# A minibinder against a STAS/SEC14 domain-containing protein

The target was a STAS/SEC14 domain-containing protein from Micrococcaceae.

Target sequence: MYYPHFKGSNRRRGHVRSISIADKGTLELSDGIYRLRWNQGVTVELEDTERLVAGLDALGDGKPLPLLIQVGGVTFTYASRKVSPPAAHVSRIALLGSSPVDQVIALFLFRFYQLPCPIKYFTSLRPALAWLRSRD

Starting binder: MTEEEYLARRKEQARQIKEFMKGLDLEELEEIERIMKASDNPDIKKILKIMKENGDLVYPYSEEDLLNN

Predicted structure:
């Protein structure tokens, strides 16, 4: 038989709690932290932000948890910046980016639209996770 | 990296921020400029200088804002 299995996962999955956001990124819940990764170079549109919100609802258990967002070369469209982040699902947000542009845009979007949780920008993973695990 | 490479990267980054700013209203423009001005990141300071020199900073009087007032 030359064809690979089209079923991406042959085992029933209870170990990894994740969803895809179209073909642009992934959202997973691991070790009590939501982990959102946008694929390199994607454009985040309004619909993608709406899918993120739905994903937090689907993965969560009704209590707010920390969120790590990994960005690199990501573009946010004008319309995508109008979506209010889900206040009830997220206790704090760490933005892990690679450029000054990421920092400026992310700080603007989260501070100006009065996000309901603390937000901090990082350039390396360990400090970001340490901060996400700390208490308010 | 060379000074020329550094400057080229900052110019491209300034262009990216300018593109983001194209849909912003007066209050939004004031906030993003405040964020850049308050930054301790030397790369952001360089980007801000480039944008000022190029006239890319859209001070809060967009044509739309003037027509609405």
């Amino acid at each position: 038989m030359y064809y690979p299995h089209f079923k991406g996962s042959n085992r029933r999955r209870g170990h990894v709690r994740s969803i895809s956001i179209a073909d642009k990124g992934t959202l997973e819940l691991s070790d009590g932290i939501y982990r959102l990764r946008w694929n390199q170079g994607v454009t985040v549109e309004l619909e993608d932000t709406e899918r993120l919100v739905a994903g937090l609802d689907a993965l969560g258990d009704g209590k707010p948890l920390p969120l790590l967002i990994q960005v690199g070369g990501v573009t946010f469209t004008y319309a995508s910046r109008k979506v209010s982040p889900p206040a009830a699902h997220v206790s704090r947000i760490a933005l892990l980016g690679s450029s000054p542009v990421d920092q400026v845009i992310a700080l603007f979007l989260f501070r100006f639209y009065q996000l309901p949780c603390p937000i901090k920008y990082f350039t390396s993973l360990r400090p970001a996770l340490a901060w996400l695990r700390s208490r308010d | 990296m060379t000074e020329e490479e550094y400057l080229a990267r900052r110019k491209e980054q300034a262009r990216q921020i300018k593109e983001f700013m194209k849909g912003l209203d007066l209050e939004e423009l004031e906030e993003i400029e405040r964020i850049m001005k308050a930054s301790d990141n030397p790369d952001i300071k360089k980007i801000l200088k480039i944008m000022k020199e190029n006239g890319d900073l859209v001070y809060p009087y967009s044509e739309e804002d003037l027509l609405n007032n």

Nothing was measured: all structures and effects on binding described here are a model's predictions.

## Step 1. E27V, E28S and D43E

In the starting binder, Glu27 grazed target Phe112, and Asp43 rested on target Pro100. Binder Glu28 formed salt bridges with the target's Arg81 and Lys82 and touched its Phe108 and Phe112. Together, the substitutions were predicted to be neutral, so the starting design remained the incumbent, the best so far. Binder Ser28 kept only target Phe108, Val27 had no steady partner, and Glu43 still met target Pro100. The salt bridges seemed dispensable in this combination.

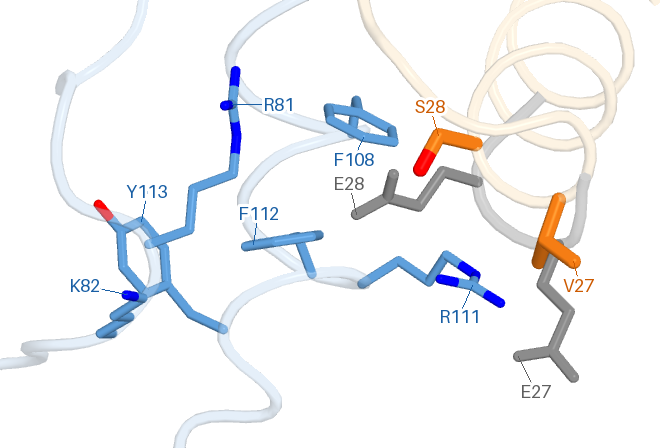
E28S and E27V near target Arg81, Lys82 and Phe108, with old side chains gray, new ones orange and target residues blue. Throughout, dashed lines are the polar contacts of just the one model drawn; the text goes by what most predictions agree on, which may be fewer bonds.

## Step 2. M36E

Met36, in the binder's second helix, lay against target Val104. Glutamate was predicted to be harmless, though no improvement, and was not kept. Both it and binder Ile32 lost touch with Val104, suggesting that the methionine's contact mattered little.

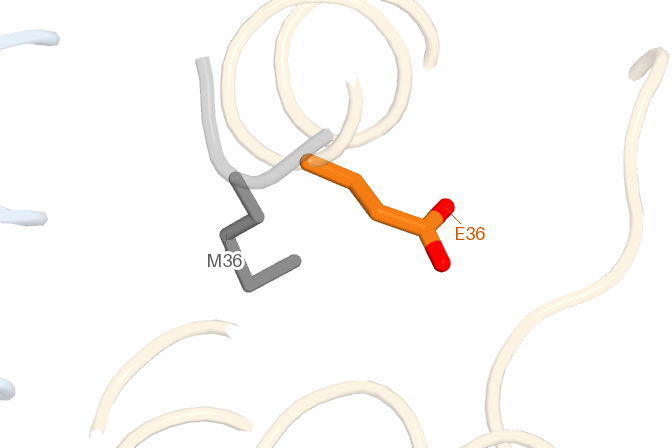
M36E, with the old binder overlaid on the new pose and no target residue near enough to draw.

## Step 3. Q13H

Gln13, in the binder's first helix, touched target Pro100 and Val101. With histidine, the modelled interaction got stronger, and this design became the incumbent. The ring kept the same partners, while binder Asp25 gained packing and a hydrogen bond with target Tyr78. Any benefit may therefore have been indirect.

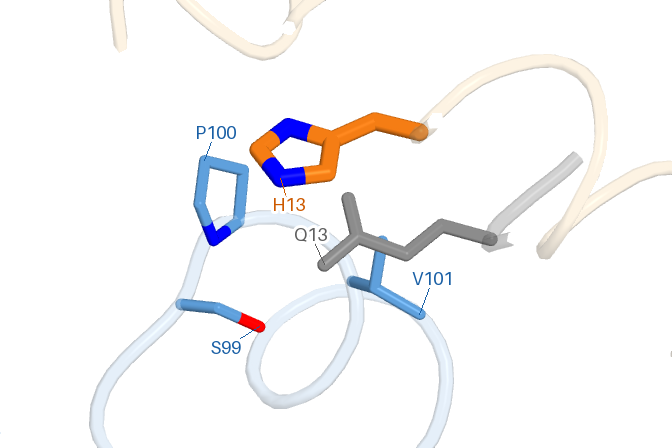
Q13H beside target Ser99, Pro100 and Val101.

## Step 4. Q16M

One turn along, binder Gln16 leaned on target Val101. Methionine was predicted to be strongly deleterious and was discarded. It still reached Val101, but binder Asp25 let go of target Tyr78. The local packing did not explain so large a penalty for removing a polar amide.

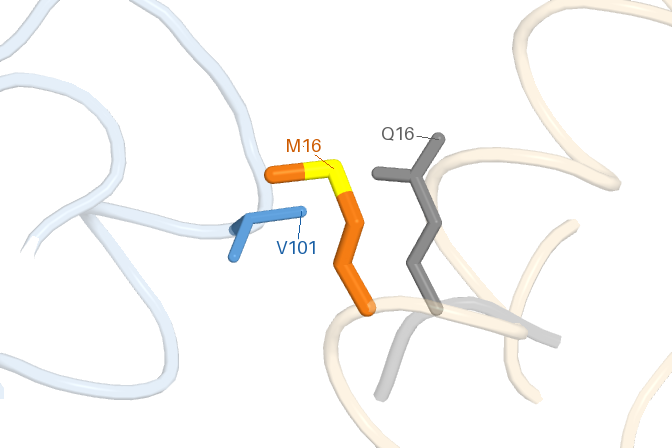
Q16M beside target Val101.

## Step 5. I44V

Ile44, in the binder's third helix, contacted target Pro100, Gln103 and Val104. The valine variant was less likely to bind, by the model, and the incumbent stood. One carbon smaller, valine no longer reached Gln103, a plausible cost, and binder Asp25 again lost target Tyr78.

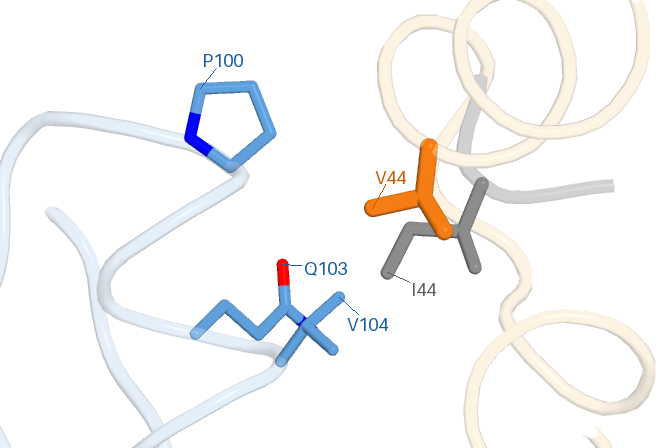
I44V among target Pro100, Gln103 and Val104.

## Step 6. L24Q

Leu24, in the loop after the binder's first helix, sat against target Phe108. Glutamine made the modelled interaction much weaker and was dropped. It only brushed target Tyr78, Arg81 and Phe108, and hydrogen bonds from the binder's Gly23 backbone and Asp25 disappeared. A nonpolar anchor probably helped position this loop.

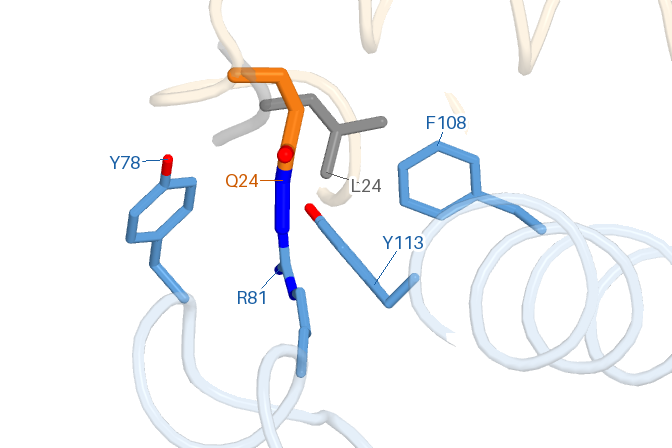
L24Q near target Tyr78, Arg81 and Phe108.

## Step 7. I32L

From the second helix, binder Ile32 touched target Val104 and Phe108. Its isomer leucine was predicted to be harmful and was not retained. Both contacts survived, but binder Asp25 parted from target Tyr78. Moving the side chain's branch may have shifted how the binder sat.

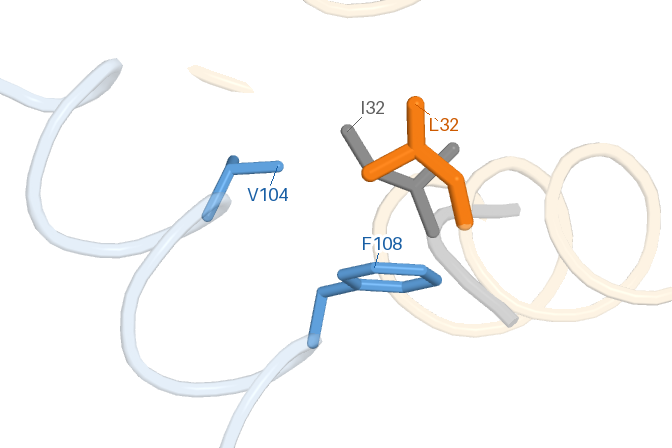
I32L against target Val104 and Phe108.

## Step 8. E27Y, E28I and R34Y

The incumbent's Glu27 and Glu28 formed salt bridges with target Lys82 and Arg81, respectively, while its Arg34 had no steady partner. The combination was predicted to be very harmful, leaving the incumbent in place. Binder Ile28 met target Tyr78, Phe108 and Phe112, but the new tyrosines scarcely reached the target, and the neighbouring binder loop lost contacts. Nonpolar packing apparently could not offset the losses, though no single substitution could be blamed.

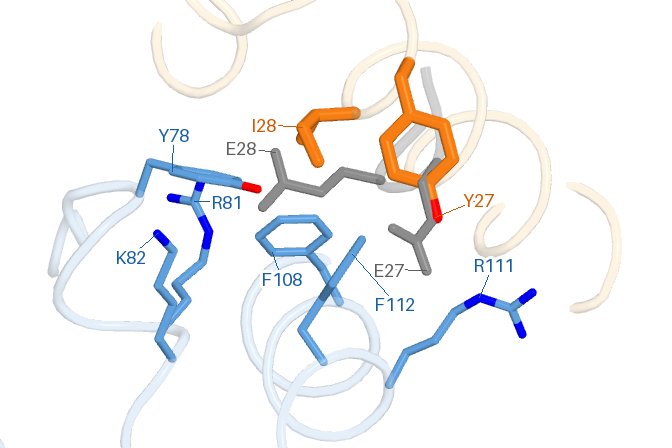
E28I and E27Y near target Tyr78, Arg81, Lys82, Phe108 and Phe112.

## Step 9. E31D

Glu31, in the binder's second helix, lay against target Phe108 and Arg111. Shortening it to aspartate was predicted to be beneficial, and the substitution was carried forward. Asp31 kept both contacts and added a salt bridge to Arg111, probably because the shorter side chain placed its carboxylate better.

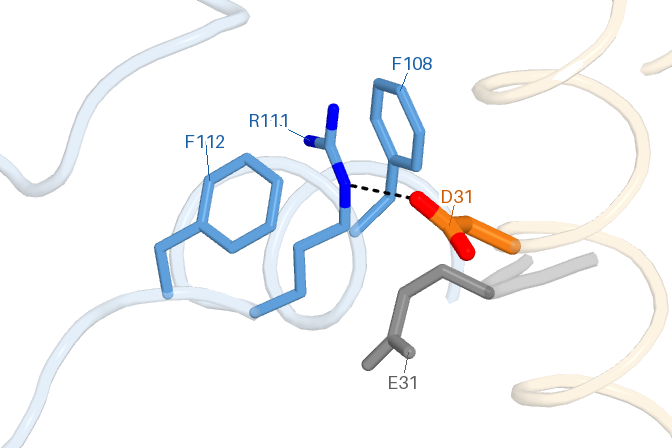
E31D beside target Phe108, Arg111 and Phe112.

## Step 10. L24F, D25N and N41W

In the binder's loops, Leu24 touched target Phe108, Asp25 engaged target Tyr78 and Lys82, and Asn41 hydrogen-bonded to target Gln103. The variant was far less likely to bind, by the model, and was set aside. Both new aromatics touched more target residues, but binder Asn25 had no steady partner, Trp41 lacked the hydrogen bond, and Glu28 lost its bridge to target Arg81. Bulk seemed a poor exchange for these polar pairings.

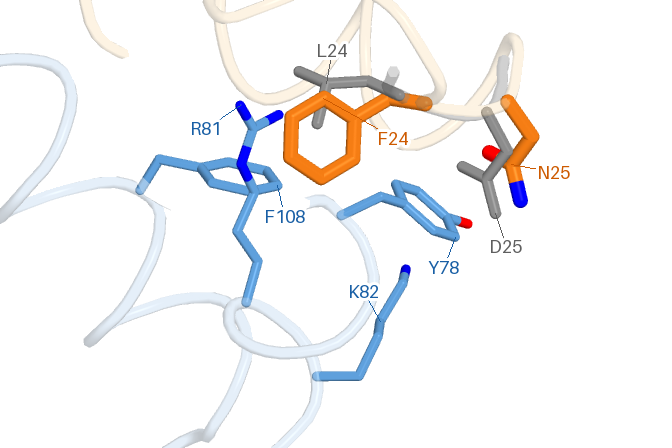
L24F and D25N near target Tyr78, Arg81, Lys82 and Phe108, with the old binder overlaid on the new pose.

## Step 11. D31E, I35V and L66I

Binder Asp31 paired with target Arg111, Ile35 touched target Leu107 and Phe108, and Leu66 made no lasting contact. The modelled interaction got much weaker, and the incumbent stayed. Binder Val35 kept both partners, but Glu31 lost target Arg111, and Asp25 lost its polar bonds to target Tyr78 and Lys82. Reversing step 9 probably contributed, although its share was not isolated.

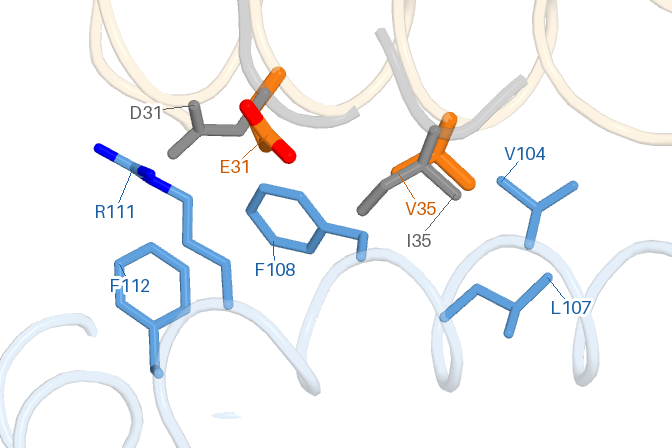
I35V and D31E near target Leu107, Phe108 and Arg111.

## Step 12. F20L, E28V and I35W

Binder Phe20, Glu28 and Ile35 all touched target Phe108. The phenylalanine also met target Ile105, the glutamate bridged target Arg81 and Arg111, and the isoleucine met target Leu107. Replacing all three was predicted to be severely deleterious, and none was kept. The model could not place this binder reliably, so no contacts were available to explain the result.

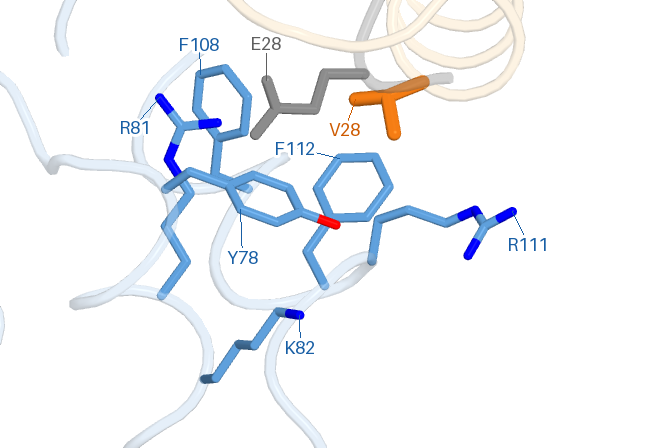
E28V with target Arg81, Lys82, Phe108 and Arg111.

## Step 13. H13Q

Binder His13 rested on target Pro100 and Val101. Restoring glutamine was predicted to be neutral, and the incumbent kept histidine. The contacts were unchanged, suggesting that histidine's advantage in step 3 depended on the surrounding sequence.

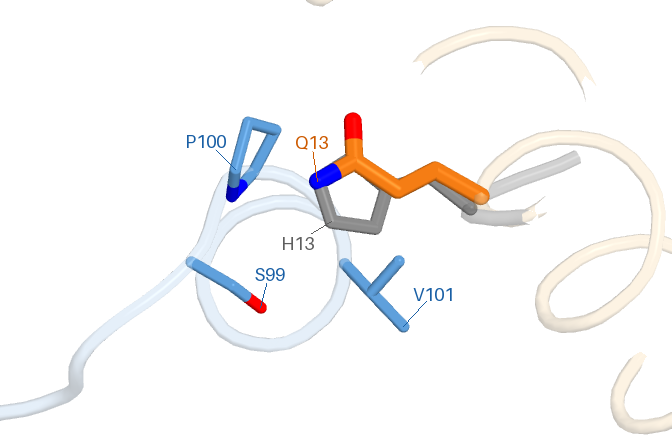
H13Q beside target Ser99, Pro100 and Val101.

## Step 14. F20Y, G23Q and I35V

Binder Phe20 touched target Ile105 and Phe108, Gly23 hydrogen-bonded through its backbone to target Arg81, and Ile35 touched target Leu107 and Phe108. The set was predicted to be helpful and entered the incumbent. Binder Tyr20 and Val35 preserved the packing, while Gln23 kept the backbone bond and added a side-chain hydrogen bond to target Arg81. That bond may have helped, but the three effects could not be separated.

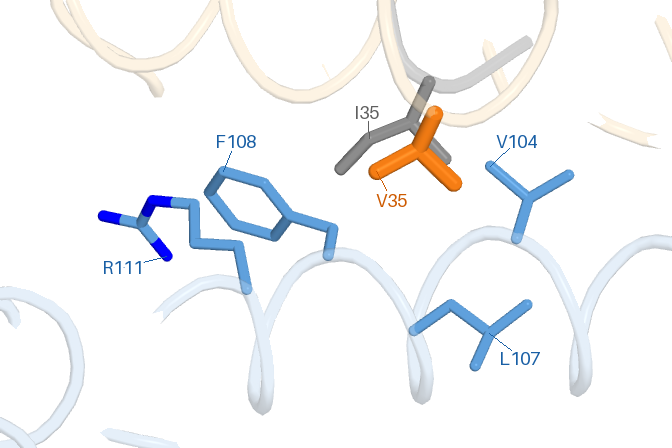
I35V among target Val104, Leu107, Phe108 and Arg111.

## Step 15. E28R

Binder Glu28 formed a salt bridge with target Arg81 and touched target Lys82 and Phe108. By the model, reversing its charge made binding far less likely, so glutamate stayed. Arg28 lay against target Phe108 and Phe112, while binder Gln23 and Asp25 lost their bonds to Arg81 and Lys82, respectively. Since serine had been tolerated in step 1, repulsion or crowding was a likelier cause than the missing bridge alone.

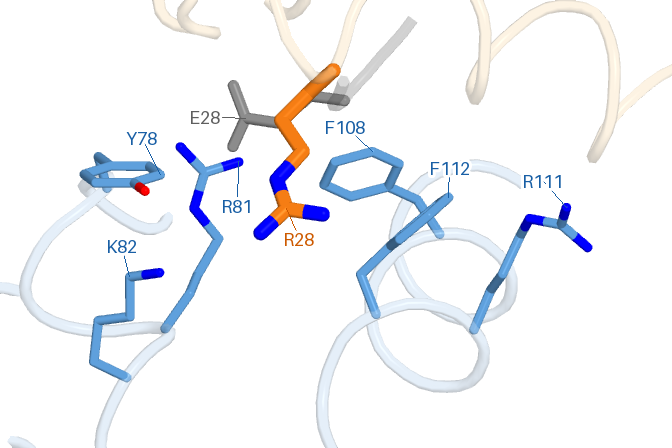
E28R near target Arg81, Lys82, Phe108 and Phe112.

## Step 16. I32L

Binder Ile32 still contacted target Val104 and Phe108. This time leucine was predicted to be harmless, though it did not displace the incumbent. It kept both partners and, unlike in step 7, cost no contacts elsewhere. Perhaps the intervening substitutions had steadied the interface.

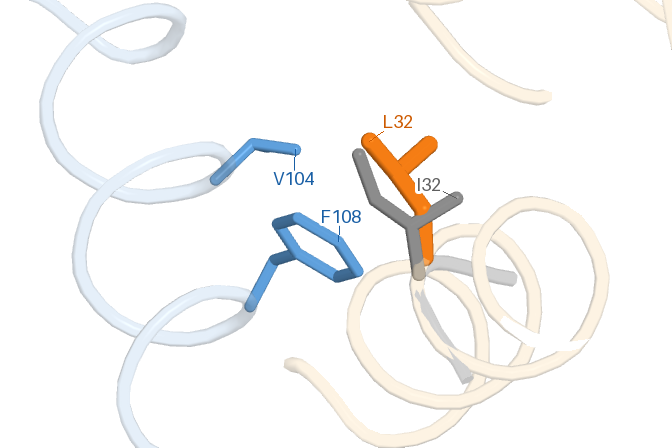
I32L beside target Val104 and Phe108.

## The final design

The best design was the incumbent from step 14, carrying Q13H, F20Y, G23Q, E31D and I35V. Its modelled interaction was much stronger than the starting binder's, and its interface was predicted with confidence.

Final binder: MTEEEYLARRKEHARQIKEYMKQLDLEELEDIERVMKASDNPDIKKILKIMKENGDLVYPYSEEDLLNN

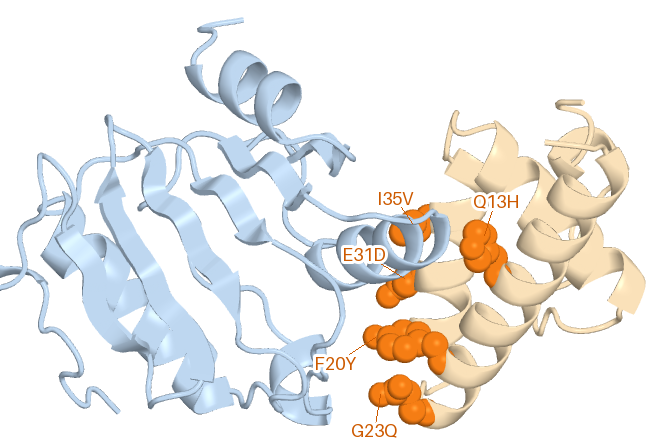
The final complex, with the target pale blue, the binder pale orange and side chains that differ from the start as orange spheres.

## What the target wants from a binder

The predictions favored nonpolar cover for target Val104, Ile105, Leu107 and especially Phe108. The binder supplied it with an aromatic ring at position 20 and aliphatic side chains at 17, 24, 32, 35 and 44. Its His13 and Gln16 met target Val101, and its Asn41 hydrogen-bonded to target Gln103.

Beside that patch, the model favored polar partners for target Tyr78, Arg81, Lys82 and Arg111: acids at binder positions 25, 27 and 28, the short aspartate at 31, and possibly glutamine at 23. Many designs predicted to be weaker had lost the bond between binder Asp25 and target Tyr78.

The predictions argued against giving the binder arginine at 28, glutamine at 24, methionine at 16 or valine at 44, and against trading several polar contacts at once for bulky hydrophobic ones.